Q: How does a binder grip a site where acidic side chains crowd around a hydrophobic patch? The target is bacterial small ribosomal subunit protein uS9, and the binder is a nanobody, numbered sequentially along its chain.

Target: MNLSSRTYATGRRKTAIARVWLEPGKGDFIINRQPLEHYFERETARMIVQQSLKLLEVADRYNVIATCRGGGKSAQAEAVRHGVSRALCEVDPESRSVIKKAGFLTRDARKKERKKCGQPGARKRFQYSKR

Starting nanobody: EVQLVESGGGVVQPGGSLRLSCAASGFTFSRAMMYWYRQAAGIERELIASIVSSGGTSYVDSVKGRFTISRDNSENTMYLQMNSLRAEDTGLYYCAARVRLSSDRFEKYWGQGTLVTVSS

The predicted pose of the binder on its target:
Amino acid sequence: MNLSSRTYATGRRKTAIARVWLEPGKGDFIINRQPLEHYFERETARMIVQQSLKLLEVADRYNVIATCRGGGKSAQAEAVRHGVSRALCEVDPESRSVIKKAGFLTRDARKKERKKCGQPGARKRFQYSKR
Amino acid sequence: EVQLVESGGGVVQPGGSLRLSCAASGFTFSRAMMYWYRQAAGIERELIASIVSSGGTSYVDSVKGRFTISRDNSENTMYLQMNSLRAEDTGLYYCAARVRLSSDRFEKYWGQGTLVTVSS
């Protein structure tokens, strides 16, 4: 999906998936067709989704349109942050190092790998025991 | 010292054109994100256009198709070409720059503004 000024990226955290469109604007933030304040009732989640924009001094320059699904609200907020951060790197390459150092380009792959290793090993152990 | 000096403002008739300039010094211009803001009387300053270091531009809807932001990195200068001017475009126009202070941080700096008056 490409409007002439819109940049698309995905973001992920645990089982949460976000699709993010970034466009020039005054700072509107819409998630799942709702205003940010309505969709994320907890203040911490609202802060998380805005972190990259505020870090880069561009919160008044972009509108964010996102859809998200999966996981809980906390994971969804982090997925949105991840997607916004990736979109910002495309439109503003000089910002990549700042975003990366803040940790906003990772979806916490080690925690996901640790959870994957911590799944009931009985299923994997049963299969592995044949081999 | 970071300095941003706007010029090119003036009085113009509706439908006319004007070109603003922003001369920059005291930072690495080619790496900075640059902005034009405007402020009408009694209203908060609003972002109207921006240009990233790689040349990508963005505009608010009210100026799309009429205004063009550009930069000349060899001259450390940003421009705003304003066409099809309307009375609503009257205001003080500010240049701004997002300047890297350190490996982890940006800061935004402002010019003093140049006045544009669109009157019939």

A: It has to cover the patch while giving nearby charges partners or access to water. All structures and binding effects here are computed, not measured.

Q: What does the nanobody substitution pair Arg98→His/Arg100→Gly do?

A: Both sit in CDR3. Arg98 hydrogen-bonds to the target's Leu56 backbone and forms a salt bridge with its Asp92, while Arg100 hydrogen-bonds to the target's Glu94 backbone and Ser97. The design scores far below the start. It has no reliable placement, plausibly because two long, cationic donors are gone.

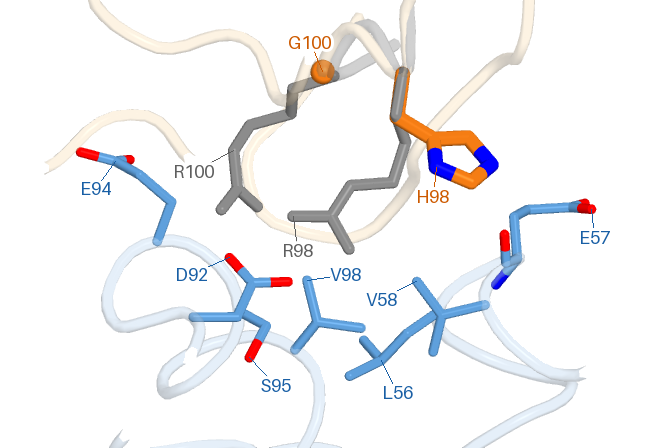
Arg98→His/Arg100→Gly is overlaid on the earlier pose, with old side chains gray, new ones orange, and target residues including Leu56, Asp92 and Glu94 blue. Throughout, dashed lines are the polar contacts of just the one model drawn; the text follows the consensus of the predictions, so the two can differ.

Q: And Arg100→Leu/Phe106→Leu?

A: This alters Arg100 and the CDR3 ring resting against target Leu56, Ser95 and Val98. It is a much poorer predicted binder, with uncertain contacts. Leucine's side chain cannot hydrogen-bond and covers less than phenylalanine's, so either substitution could be responsible.

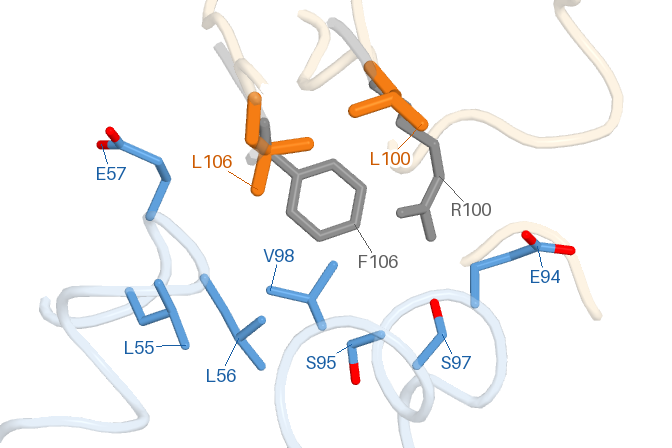
Arg100→Leu/Phe106→Leu is overlaid near target Leu56, Ser95 and Val98.

Q: What about Ser54→Lys/Arg98→Leu?

A: Ser54 in CDR2 only grazes target Pro93, whereas Arg98 pairs with target Asp92. The design is expected to be a far weaker binder. No dependable arrangement emerges; the lost salt bridge may matter, but the two effects cannot be separated.

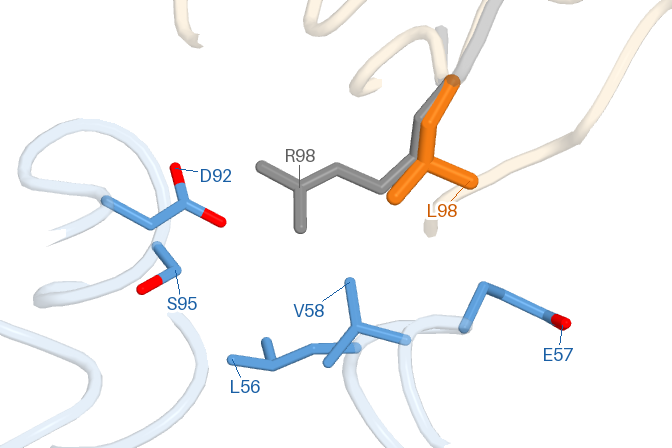
Arg98→Leu is overlaid near target Leu56 and Asp92.

Q: How does Arg100→Asn fare alone?

A: It replaces the donor to target Glu94 and Ser97, and scores far below the start. Its contacts are unclear, but asparagine probably lacks the necessary reach or charge.

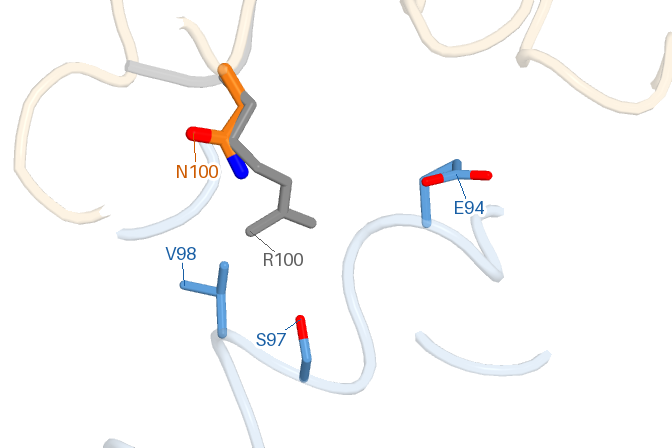
Arg100→Asn is overlaid near target Glu94 and Ser97.

Q: And Ser54→Trp?

A: The serine hardly meets target Pro93, yet this is a much poorer predicted binder. It cannot be placed confidently. The small original contact does not explain that, though a bulky indole might crowd the target loop.

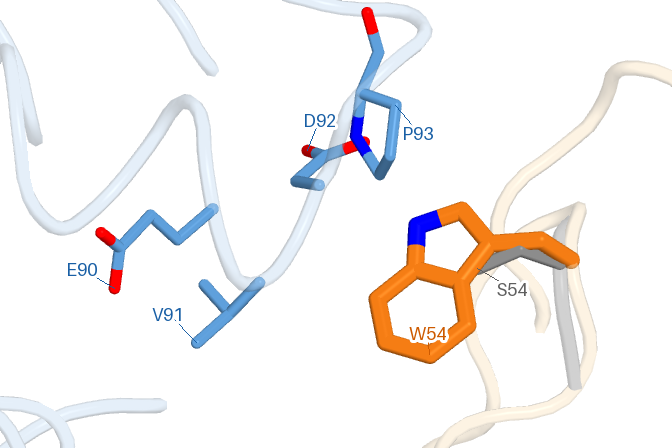
Ser54→Trp is overlaid near target Asp92 and Pro93.

Q: What happens with Arg98→Gln?

A: Only the link to target Leu56 and Asp92 is altered, and a far weaker binder is expected. The geometry is unresolved. Glutamine can donate hydrogen bonds but cannot form a salt bridge, suggesting that arginine's charge or length matters.

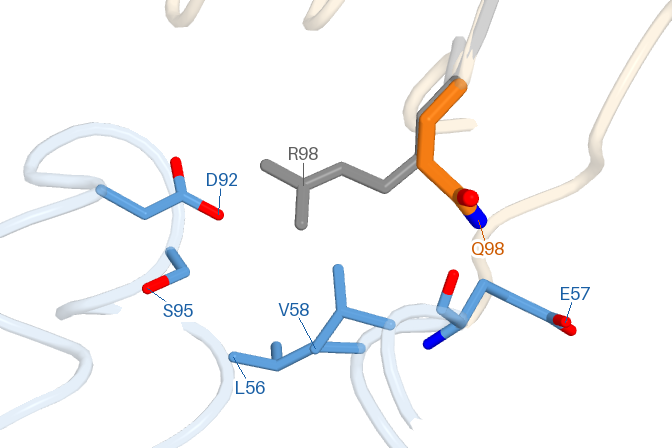
Arg98→Gln is overlaid near target Leu56 and Asp92.

Q: And Ser53→Glu/Glu107→Lys?

A: Ser53 in CDR2 brushes target Glu94, and Glu107 in CDR3 has no lasting target contact. The design scores far above the start and becomes the best design so far, so both substitutions carry forward.

Binder Arg100 gains a salt bridge with target Glu94, and binder Ser103 a backbone hydrogen bond to target Ser97. The new residues themselves explain little: Glu53 lies near the like-charged target Asp92, and Lys107 finds no steady partner. The charge reversal at 107 may suit an acidic site, but neither substitution is tested alone.

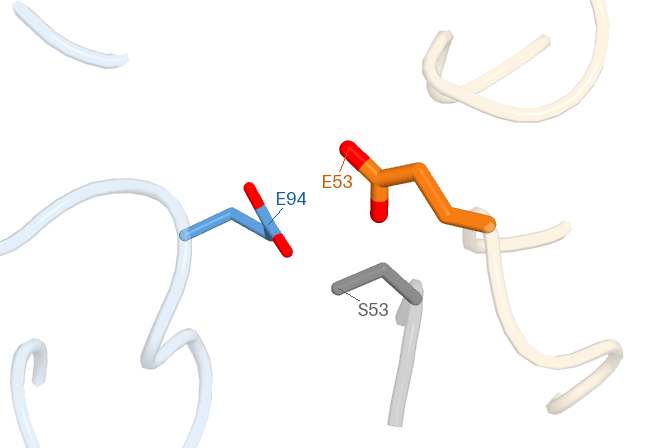
Ser53→Glu is shown with target Glu94.

Q: From there, what does Glu53→Ser/Arg100→Pro do?

A: It removes the acid near target Asp92 and the arginine holding target Glu94 and Ser97. The result scores far below the best design so far, without a trustworthy binding mode. Proline lacks donors and may distort CDR3, although the reversion could also contribute.

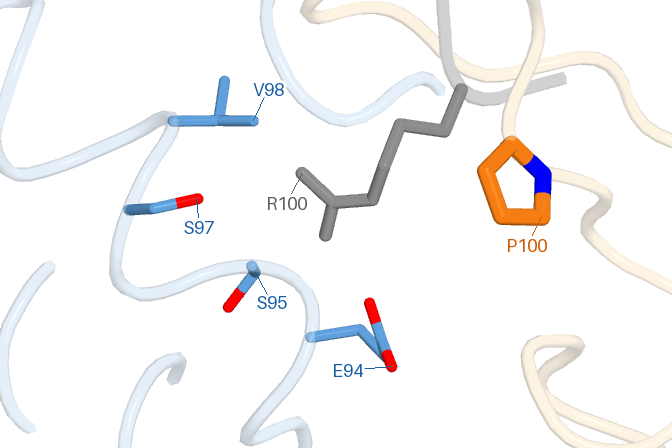
Arg100→Pro is shown with target Glu94 and Ser97.

Q: What about Val52→Ile?

A: This CDR2 valine now only skims target Arg61. Predicted binding is about unchanged, and valine stays. Isoleucine makes the same glancing contact, so its extra carbon apparently adds little.

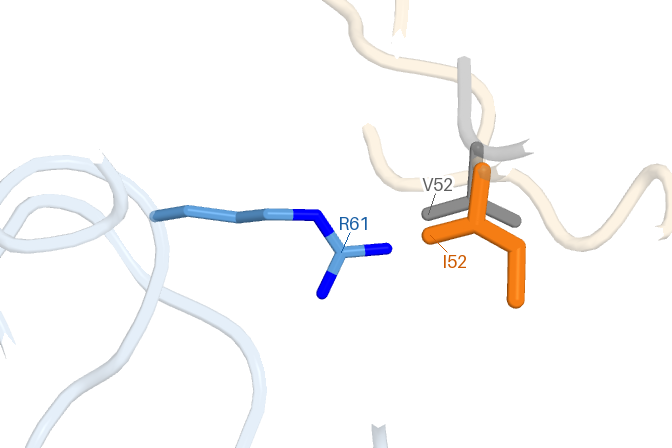
Val52→Ile is shown with target Arg61.

Q: And Arg98→Asp/Arg100→Ser?

A: Arg98 currently engages target Leu56, Glu57 and Asp92, and Arg100 engages target Glu94 and Ser97. This design is expected to be a much weaker binder. Its position is uncertain, but it presumably loses both salt bridges while putting an acid among acids.

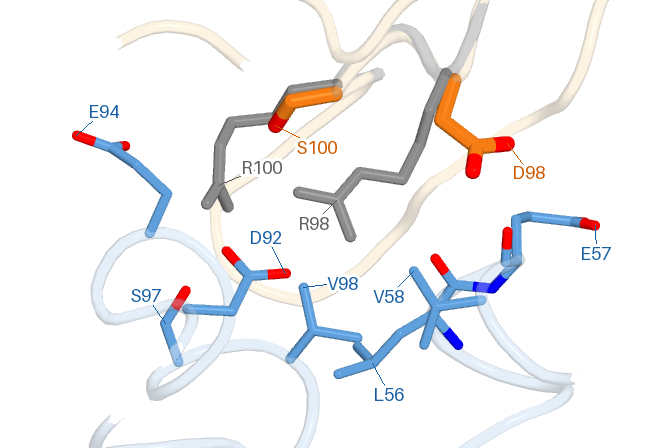
Arg98→Asp/Arg100→Ser is overlaid near target Glu57, Asp92 and Glu94.

Q: How does Tyr35→Phe compare?

A: Tyr35 in CDR1 hydrogen-bonds to the target's Glu57 backbone. The variant is a better predicted binder and becomes the best design so far. Phe35 lightly touches target Glu57 and Arg61, and binder Met33 loses its packing against Arg61. These contacts do not explain the gain; perhaps the hydroxyl's bond does not repay the cost of shedding water.

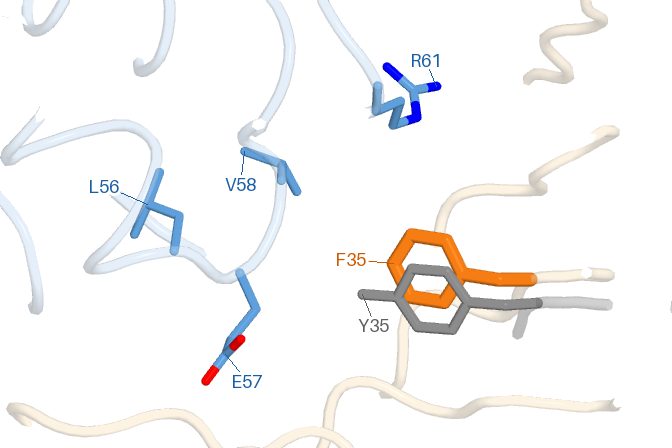
Tyr35→Phe is shown with target Glu57 and Arg61.

Q: With Phe35 kept, what about Asp104→Val/Phe106→Leu?

A: In CDR3, Asp104 lies against target Lys101, and Phe106 covers target Leu56, Ser95 and Val98. The pair scores far below the best design so far. No firm placement results, and lost charge complementarity, reduced packing or both could be the cause.

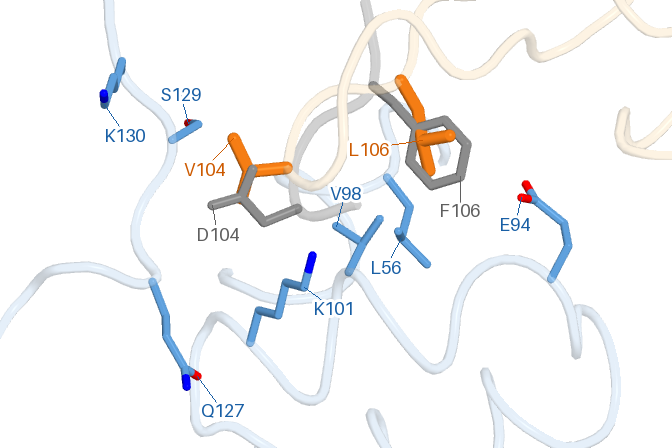
Asp104→Val/Phe106→Leu is shown with target Leu56, Val98 and Lys101.

Q: And Arg100→Glu/Phe106→Leu?

A: That replaces the same ring, along with the donor to target Glu94 and Ser97. It is a far poorer predicted binder whose contacts cannot be assigned. Glutamate may repel target Glu94, and the leucine's share is unknown.

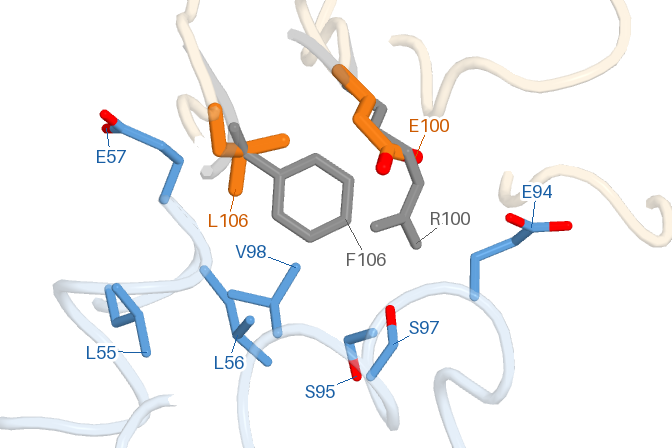
Arg100→Glu/Phe106→Leu is overlaid near target Leu56, Glu94 and Ser97.

Q: What does Phe35→Asn do?

A: The ring makes only light contact with target Glu57 and Arg61. Even so, the design scores far below the best design so far and has no settled orientation. An aromatic ring here may fill space or support the nanobody's own loops.

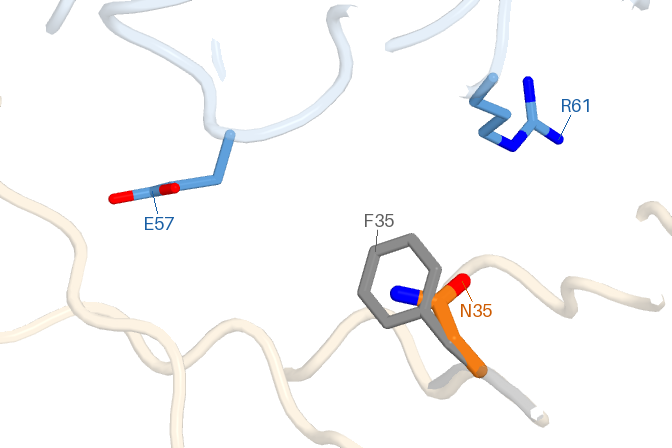
Phe35→Asn is overlaid near target Glu57 and Arg61.

Q: And Met33→Gln?

A: Met33 in CDR1 rests against target Val58. A weaker binder is expected, so methionine stays. Gln33 hydrogen-bonds to target Asp92 and binder Lys108 gains a salt bridge with target Asp60, but binder Ser103 loses its bond to target Ser97. The new polar contacts seem not to offset that loss and the missing hydrophobic packing.

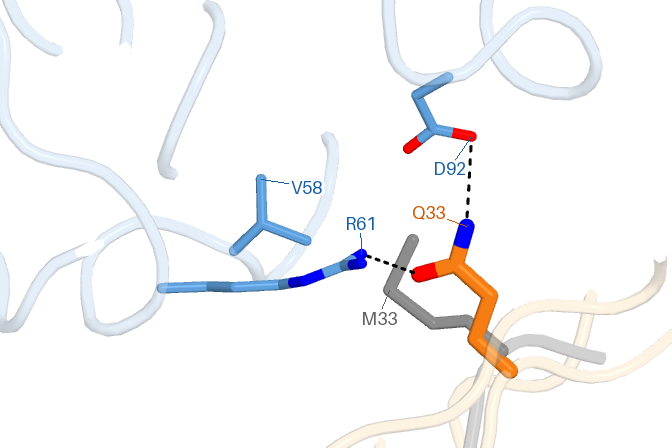
Met33→Gln is shown with target Val58, Arg61 and Asp92.

Q: What about Ser103→Thr?

A: Ser103 in CDR3 makes the backbone hydrogen bond to target Ser97. The design scores about level with the best design so far, and serine stays. Thr103 just grazes target Ser97 and Val98, while binder Lys108 gains a salt bridge with target Asp60, possibly an even trade.

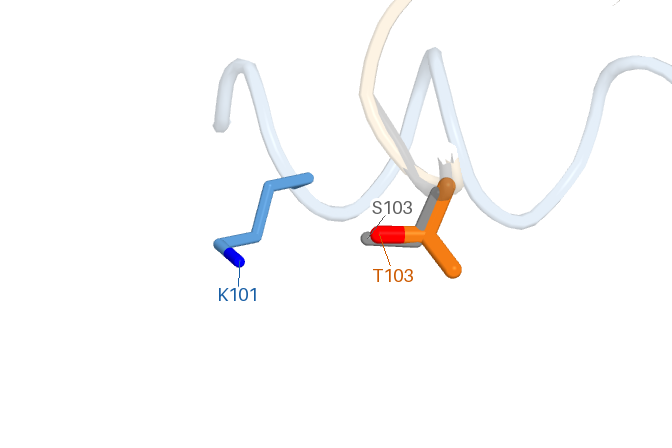
Ser103→Thr is shown with target Lys101.

Q: Which design ranks highest overall?

A: The one carrying Tyr35→Phe/Ser53→Glu/Glu107→Lys. It scores far above the start, with moderate confidence in its predicted interface.

Its sequence: EVQLVESGGGVVQPGGSLRLSCAASGFTFSRAMMFWYRQAAGIERELIASIVESGGTSYVDSVKGRFTISRDNSENTMYLQMNSLRAEDTGLYYCAARVRLSSDRFKKYWGQGTLVTVSS

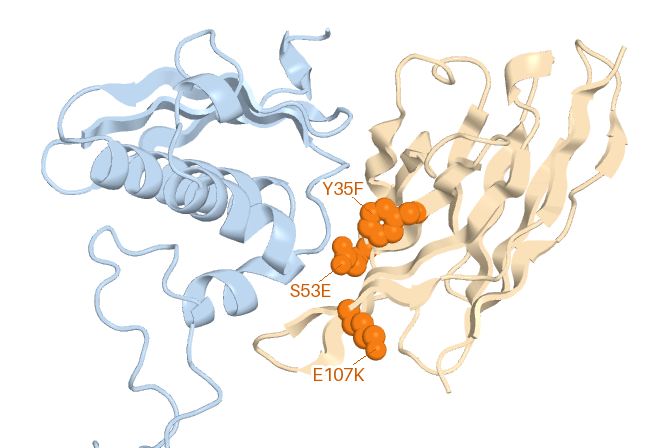
The whole final complex shows the target in pale blue, the binder in pale orange, and side chains differing from the start as orange spheres.

Q: So what does this target want from a binder?

A: The predictions favor arginines at binder positions 98 and 100, reaching the target's acids and backbone around Leu56, Asp92 and Glu94. They prefer hydrophobic Met33 against target Val58, and phenylalanine over tyrosine at binder position 35. Binder Phe106 covers the hydrophobic patch and Asp104 meets target Lys101, though neither is changed alone. Likewise, binder Glu53 and Lys107 are supported only as a pair.

The binder tolerates isoleucine at 52 and threonine at 103 without gain. The predictions argue against replacing either arginine, placing tryptophan at 54, or putting polar amides at 33 or 35.